# Designing a minibinder against an archaeal cytidylate kinase

The target is cytidylate kinase from Archaea.

Target sequence: MKKIIICISGLPGCGKSTVAKKLAKKYGLRYVSGGEALKELALEAGFSISGEDWWETEEGMRFLNKRMEDPSFDKKVDEKLIEIAKEGNVVLDSWTMPWLLDEGFKIWLDASLEVRASRAAKRDNISLEEAKRLIKEREEKTKEIYRKLYGFNLGEDFSPFHIILDTNKLDADEVFKTLCLVIDRMVLKHDT

Starting binder: MKSIAEIILEILEELLEKTKGNPEQRKLVNKAKADIRAQRGSPTIRLTEKFYRAVEEAEEAEE

A model of the two together, with the target as the first chain:
């Protein structure tokens, strides 16, 4: 039986984790998150972890700054995700796996800064302007980490991806349904 | 091996069969097909709400 590897990526606020979890549940696949693995390392390094909005908190930003100075956090997480991907039957919620894996079906969830900020503001119960500022800061620092570590331009170069889904005019359920149609035909019903 | 564009176009061709007799649904599907045809030759295919709306309308028509 052919192992299934699906990569879901997208800039902060695009809804990638929600959709990836739903896809994993629907298809009986393991959900694996690079962001959650990084949080585990942050906890081991003495950081406080709280809530799903942790990345945009002061503590999360401190860890982001530490990641910029010490590439071992990201290397360790990415090496672990690569090992998990070898086992197959996984949905990888990751910014790096589309670039680092030779296999898998790779999806980018695309959304404008305004839409991503609106989604984040609603999720975190903060103003749109604050959400926009936090997302831009996180995005720019994350791009620098991966440009320096792996030489790719997150959110600017889409060469490893099979599908880019423009989510600007779709809600989370519509995104999920769209991806299911594509996955059913390209991953599950494709015999080669 | 079929390209991603070819697989997406196959999905849309199936929808065309379902939309015979509904001009507005056929129009939506044909617009979605045009978007995909414009991307033939690319290893990466961009989907928008046009693709989702074409599929959603065809599924509602089957009811």
């Amino acid at each position: 039986m052919k192992k299934i590897i699906i990569c879901i990526s997208g800039l902060p606020g695009c809804g990638k984790s929600t959709v990836a979890k739903k896809l994993a549940k629907k298809y009986g696949l393991r959900y694996v998150s690079g962001g959650e693995a990084l949080k585990e390392l942050a906890l081991e390094a003495g950081f406080s972890i709280s809530g799903e909005d942790w990345w945009e908190t002061e503590e999360g930003m401190r860890f982001l700054n530490k990641r910029m100075e010490d590439p071992s956090f990201d290397k360790k997480v990415d090496e672990k995700l690569i090992e998990i991907a070898k086992e197959g039957n996984v949905v990888l919620d990751s910014w790096t796996m589309p670039w680092l894996l030779d296999e898998g079906f790779k999806i980018w969830l695309d959304a404008s800064l305004e839409v991503r900020a609106s989604r984040a503001a609603k999720r975190d119960n903060i103003s749109l302007e604050e959400a926009k500022r936090l997302i831009k800061e996180r995005e720019e620092k994350t791009k620098e980490i991966y440009r320096k570590l792996y030489g790719f331009n997150l959110g600017e170069d889409f060469s490893p991806f099979h599908i880019i889904l423009d989510t600007n005019k779709l809600d989370a359920d519509e995104v999920f349904k769209t991806l299911c149609l594509v996955i059913d035909r390209m991953v599950l019903k494709h015999d080669t | 091996m079929k390209s991603i564009a070819e697989i997406i176009l196959e999905i849309l061709e199936e929808l065309l069969e379902k939309t015979k007799g509904n001009p507005e649904q056929r129009k939506l599907v044909n617009k979605a097909k045009a978007d995909i045809r414009a991307q033939r030759g690319s290893p990466t295919i961009r989907l928008t709400e046009k693709f989702y709306r074409a599929v959603e309308e065809a599924e509602e028509a089957e009811e």

Everything said here about binding comes from computation: structures and outcomes alike are predicted, not measured.

## The binder's helices and the approach to its strand

Does mutating isoleucine 11 to methionine and phenylalanine 51 to isoleucine make a better binder? Yes, the prediction is better than for the starting design. Met11 lies against the target's Arg185, as isoleucine did, while Ile51 only grazes the target's Thr178, on which phenylalanine rested. These contacts do not explain the gain. Both mutations carry forward into the reference, the best design so far, on which each new variant is built.

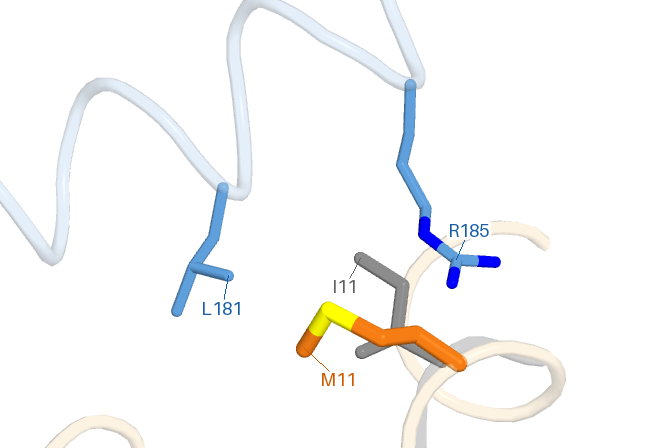
Isoleucine 11 to methionine, with the old side chain in gray, the new one in orange and the target's Leu181 and Arg185 in blue. The close-ups each come from a single predicted structure, whose polar contacts are dashed; a bond that most other predictions lack is treated as absent in the text.

Does predicted binding rise after mutating isoleucine 8 to glutamate and threonine 44 to valine? No, it falls sharply, and the binder cannot be placed reliably. In the reference, Ile8 meets the target's Met186, and Thr44 hydrogen-bonds to the backbone of the target's Phe161. A charge at a greasy contact could be costly, as could the loss of a hydroxyl.

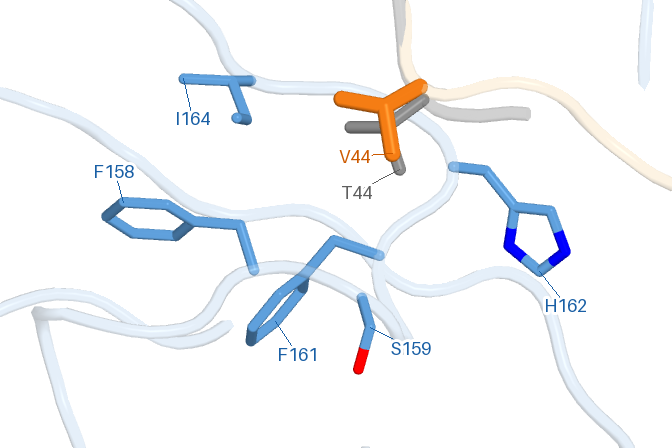
Threonine 44 to valine, with the target's Phe161, His162 and Ile164.

Is mutating isoleucine 7 to methionine and glutamate 49 to proline deleterious? Yes, binding is predicted to weaken. Met7 keeps the target's Met186 and His190 but loses Arg185. Pro49 trades the target's Lys169 for Asp166, against which the binder's Arg46 and Thr48 no longer rest. Proline's rigid ring may shift the junction between the binder's strand and third helix.

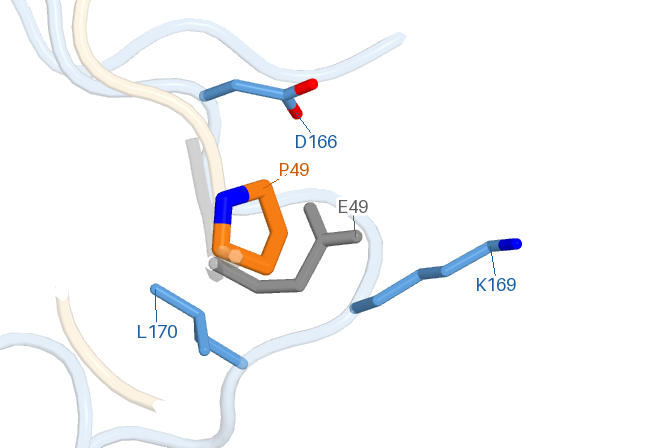
Glutamate 49 to proline, with the target's Asp166, Lys169 and Leu170.

Do we get a better binder from isoleucine 7 to histidine, threonine 48 to arginine and tyrosine 52 to histidine? No, a far worse one is predicted, with no trustworthy placement. In the reference these residues touch target positions including Met186, Asp166 and Leu170, respectively. Disturbing three separate patches may be too much, but no single mutation can be blamed.

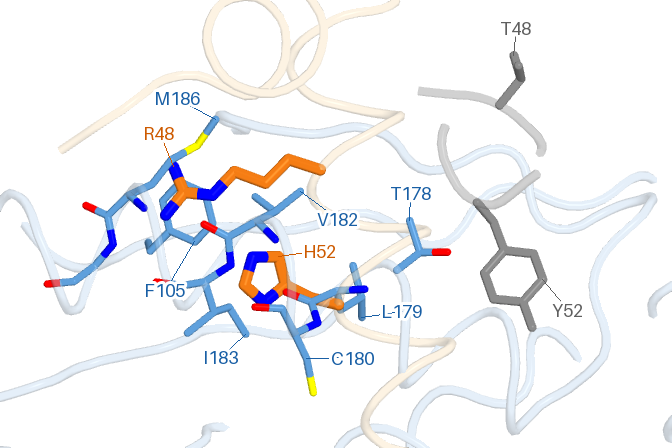
Tyrosine 52 to histidine and threonine 48 to arginine, overlaid on the reference pose, with target residues including Thr178, Val182 and Met186.

Does modelled binding rise with glutamate 14 to lysine and isoleucine 45 to aspartate? No, it drops steeply, and the pose becomes uncertain. The binder's Glu14 forms a salt bridge with the target's Arg185, which lysine would repel. Ile45 pairs its backbone with the target's His162 and Ile164, and aspartate, a poor strand former, may undermine that pairing.

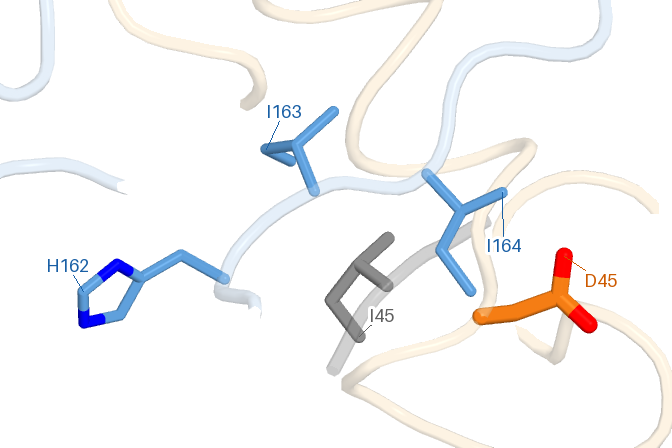
Isoleucine 45 to aspartate, overlaid on the reference pose, with the target's His162, Ile163 and Ile164.

## The third helix and the loops around the strand

Is it harmful to mutate isoleucine 7 to valine, glutamate 49 to aspartate and glutamate 62 to alanine? No, the predicted effect is about neutral, so the reference stays. Val7 still meets the target's Arg185 and Met186, and Asp49 keeps Lys169 and Leu170. Position 62 makes no lasting contact in either form. These conservative interface changes seem tolerated, although binder position 7 loses His190 and Ile8 loses Met186.

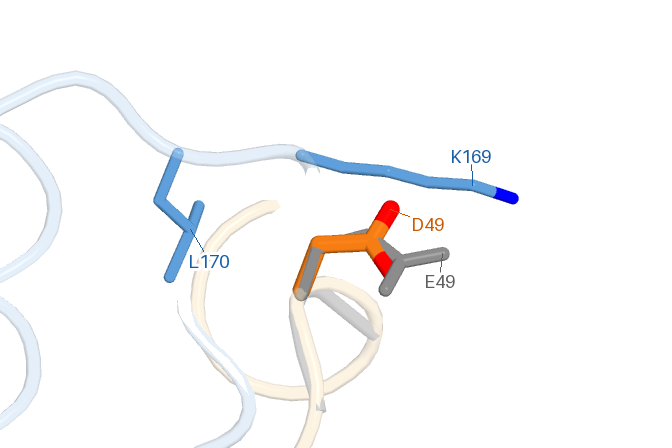
Glutamate 49 to aspartate, with the target's Lys169 and Leu170.

Does the binder improve with isoleucine 8 to phenylalanine and tyrosine 52 to lysine? No, it is predicted to be much worse. Phe8 adds the target's Val182, and Lys52 gains a salt bridge to Glu174 while losing Lys177. However, the binder's Arg46 and Thr48 stop resting against Asp166, and Glu49 leaves Leu170. The new contacts may come at the price of the surrounding fit.

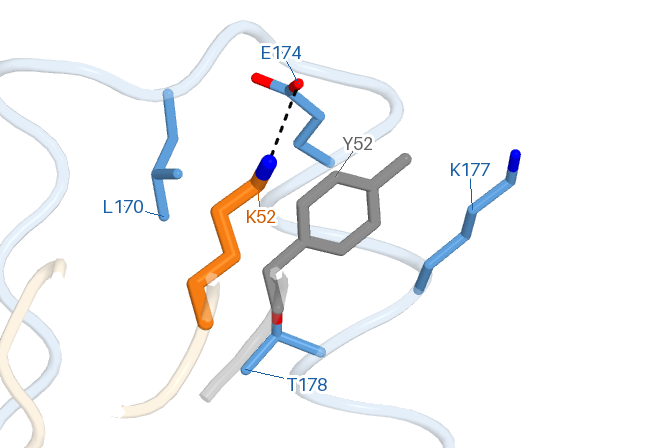
Tyrosine 52 to lysine, with the target's Leu170, Glu174 and Lys177.

Does computed binding rise after leucine 16 to arginine and tyrosine 52 to leucine? No, it stays about flat, and neither mutation is kept. Position 16 has no stable target contact before or after. Leu52 retains only Glu174 of tyrosine's target partners, and the binder's Glu56 now sits near that like charge. The aromatic ring appears dispensable.

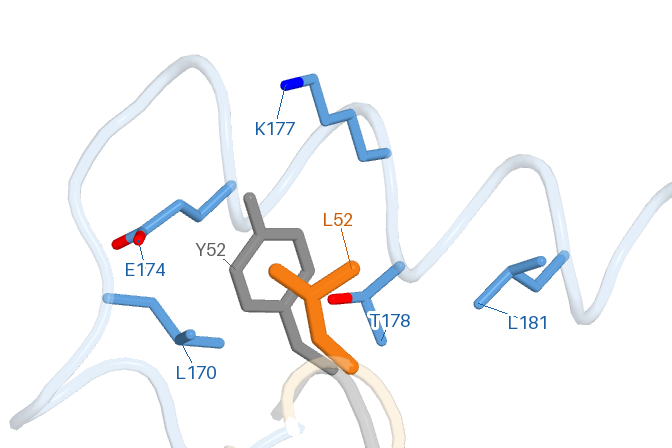
Tyrosine 52 to leucine, with the target's Leu170, Glu174 and Lys177.

Are methionine 11 to isoleucine, threonine 44 to proline and glutamate 63 to glutamine deleterious together? Yes, predicted binding declines. Ile11 adds the target's Leu181, while position 63 stays out of contact. Pro44 touches more of the target, adding Phe158 and Ile163, but cannot donate the hydrogen bond to Phe161. The binder's Leu47 also loses Ile163, and Val55 loses Leu181. Both replacements tried at 44 lack a hydroxyl, which suggests that it matters, though neither comes alone.

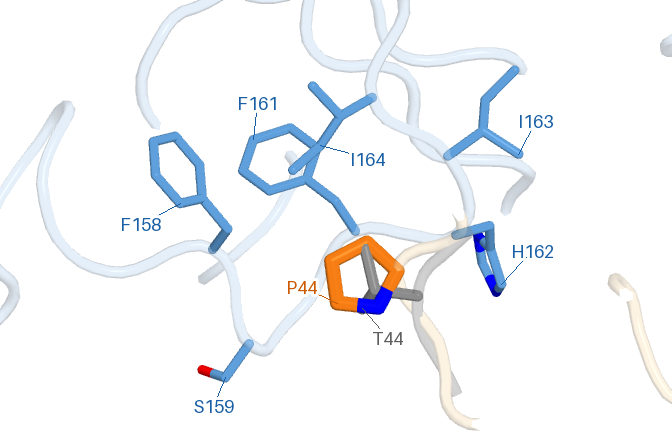
Threonine 44 to proline, with the target's Phe158, Phe161, Ile163 and Ile164.

Do threonine 48 to lysine, glutamate 49 to glutamine and isoleucine 51 to alanine make a better binder? No, the prediction is far worse. Gln49 keeps its partners, but Lys48 hardly reaches the target's Asp166 and Ala51 loses the slight contact with Thr178. The binder's Arg46 also loses its salt bridge to Asp166. A long cation at 48 may displace that arginine rather than help it.

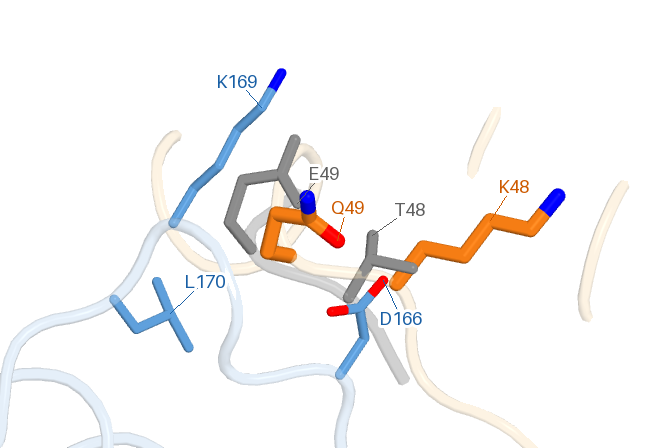
Glutamate 49 to glutamine and threonine 48 to lysine, with the target's Asp166, Lys169 and Leu170.

Does predicted binding rise with proline 43 to lysine, tyrosine 52 to leucine and glutamate 57 to alanine? Yes, it rises, and this variant becomes the reference. Lys43, like proline, merely brushes the target's Phe161 and His162, and position 57 makes no lasting contact. Leu52 again keeps only Glu174. Its earlier appearance brings no gain, so the other mutations may contribute, perhaps through the binder's own shape or charge. The contacts give no explanation.

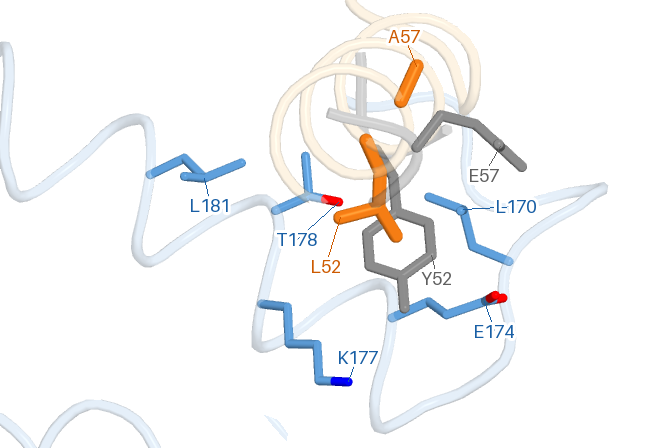
Tyrosine 52 to leucine and glutamate 57 to alanine, with the target's Leu170, Glu174 and Lys177.

## The strand and the helix beside it

Is it damaging to mutate isoleucine 45 to leucine, leucine 47 to arginine and glutamate 49 to aspartate? Yes, severely, in the prediction. Leu45 keeps its backbone bonds, but Arg47 loses leucine's backbone pairing with the target's Ile164 and Asp166 and its contact with Ile163. Asp49 sits near the like-charged Asp166, and the binder's Arg46 loses its salt bridges. Since Asp49 is tolerated earlier, a charge at the hydrophobic position 47 is the likelier cause.

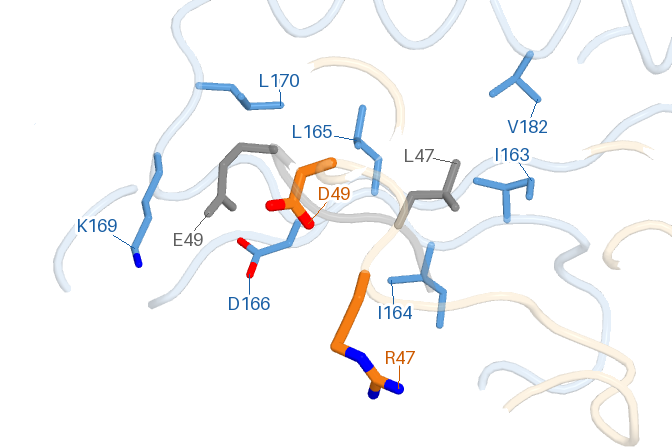
Glutamate 49 to aspartate and leucine 47 to arginine, with the target's Ile163, Ile164, Asp166 and Leu170.

Do arginine 46 to lysine and leucine 47 to tyrosine improve the binder? No, it is modelled as far worse. Tyr47 keeps the backbone pairing and adds the target's Leu165, Thr178 and Val182. Lys46, though still positive, loses the salt bridges to the target's Asp110 and Asp166. Arginine's broad guanidinium group may be needed to span both acids, although tyrosine's bulk could also hurt.

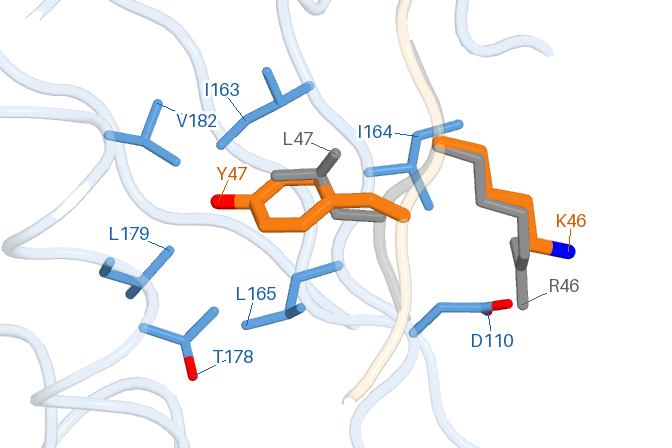
Leucine 47 to tyrosine and arginine 46 to lysine, with the target's Asp110, Ile163, Leu165, Thr178 and Val182.

Does binding rise after threonine 19 to valine and isoleucine 51 to phenylalanine? Yes, it is predicted to rise, making this the new reference. Position 19 stays off the interface. The restored Phe51 lies against the target's Thr178 and Leu181, where isoleucine no longer made lasting contact. The binder's Glu49 and Glu59 gain salt bridges to Lys169 and Lys177, and Leu52 reaches Lys177. The ring plausibly seats the helix better, though Val19 may contribute.

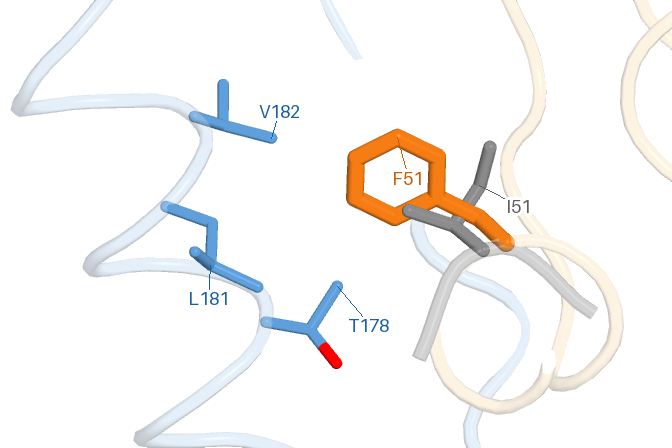
Isoleucine 51 to phenylalanine, with the target's Thr178, Leu181 and Val182.

Are glutamate 10 to threonine and leucine 47 to isoleucine deleterious? No, they are computed to be roughly neutral, and the reference stands. Thr10 gives up a salt bridge to the target's Arg185, and the binder's Glu49 loses its bridge to Lys169. Ile47 preserves the backbone pairing and the Ile163 contact and adds Leu165, so a similarly sized aliphatic residue seems to suit this position.

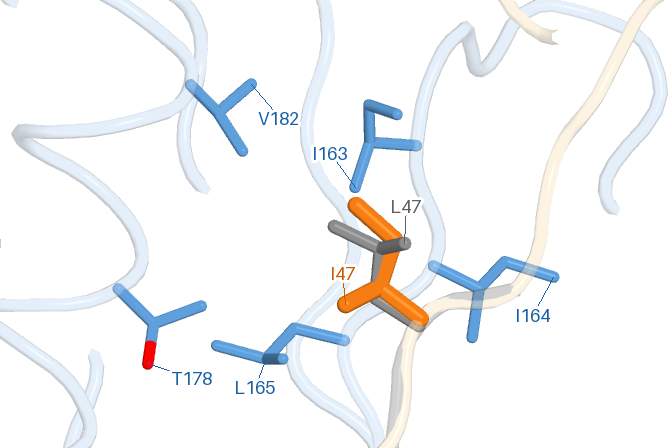
Leucine 47 to isoleucine, with the target's Ile163, Ile164 and Leu165.

Does a better binder come from leucine 47 to lysine, glutamate 49 to valine and glutamate 59 to glutamine? No, a much worse one is predicted, with no dependable pose. The mutations remove the acids that pair with the target's Lys169 and Lys177, and put a charge where leucine met Ile163. As with arginine, position 47 seems ill suited to a cation.

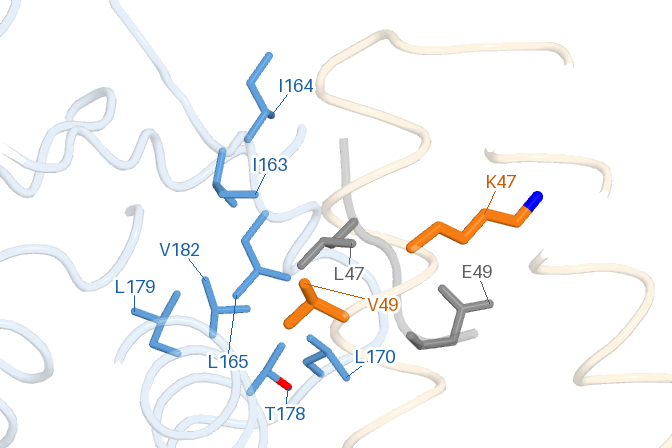
Leucine 47 to lysine and glutamate 49 to valine, overlaid on the reference pose, with the target's Ile163, Leu165 and Leu170.

Does modelled binding rise with leucine 47 to phenylalanine, glutamate 49 to tyrosine and leucine 52 to valine? No, it falls. Phe47 adds the target's Leu165 and Val182, but the binder's Phe51 loses Leu181, perhaps through crowding. Tyr49 gives up Leu170 and the salt bridge to Lys169, while Val52 trades Lys177 for Leu170 and Thr178.

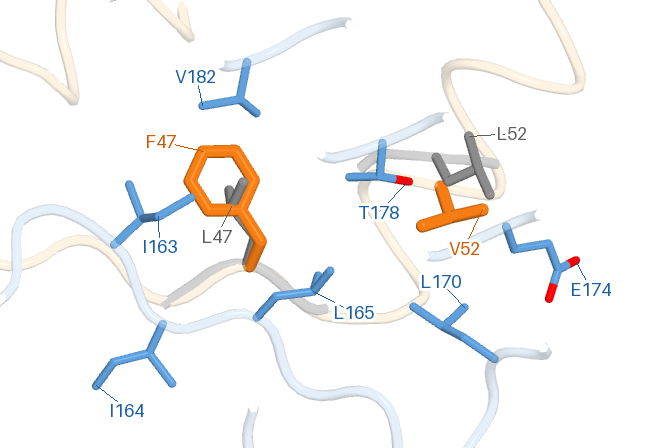
Leucine 47 to phenylalanine and leucine 52 to valine, with the target's Leu165, Leu170, Thr178 and Val182.

Is mutating arginine 46 to isoleucine and phenylalanine 51 to aspartate deleterious? Yes, the predicted loss is large. Ile46 still touches the target's Ile164 but cannot pair with Asp110 or Asp166, and Asp51 abandons Thr178 and Leu181. The binder's Leu52 picks up Leu165, Leu170 and Thr178, which apparently cannot compensate.

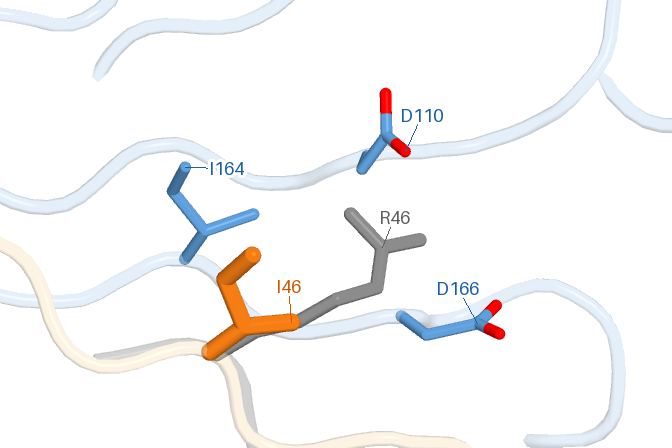
Arginine 46 to isoleucine, with the target's Asp110, Ile164 and Asp166.

## The whole interface

The best design is the reference that gains Val19 and regains Phe51. It also carries Met11, Lys43, Leu52 and Ala57. Its predicted binding is far better than the starting design's, and its interface is modelled with confidence.

Final binder: MKSIAEIILEMLEELLEKVKGNPEQRKLVNKAKADIRAQRGSKTIRLTEKFLRAVEAAEEAEE

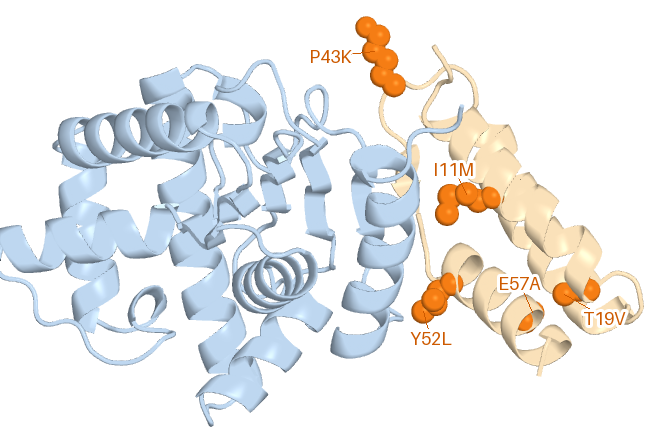
The final complex, with the target in pale blue, the binder in pale orange and the side chains that differ from the start as orange spheres.

What does this target want from a binder? Every variant combines mutations, so preferences at single positions are inferences. The predictions favor a short strand whose residues 45 and 47 pair with the target's backbone at His162, Ile164 and Asp166. They favor arginine at 46 to bridge the target's Asp110 and Asp166, leucine or isoleucine at 47 against Ile163, and threonines at 44 and 48 on either side.

On the binder's first helix, they favor hydrophobic residues at 4, 7 and 8 around the target's Met186, with Met11 and Glu14 at Arg185. On the third helix, they favor Phe51 against the target's Thr178 and Leu181, leucine or tyrosine at 52, and acids at 49 and 59 facing Lys169 and Lys177.

The predictions argue against charges at binder positions 8, 45, 47 and 51, long cations at 48, aromatic rings at 47, prolines at 44 and 49, and replacing Arg46. Extra contacts are not favored when they cost the strand its pairing or its salt bridges.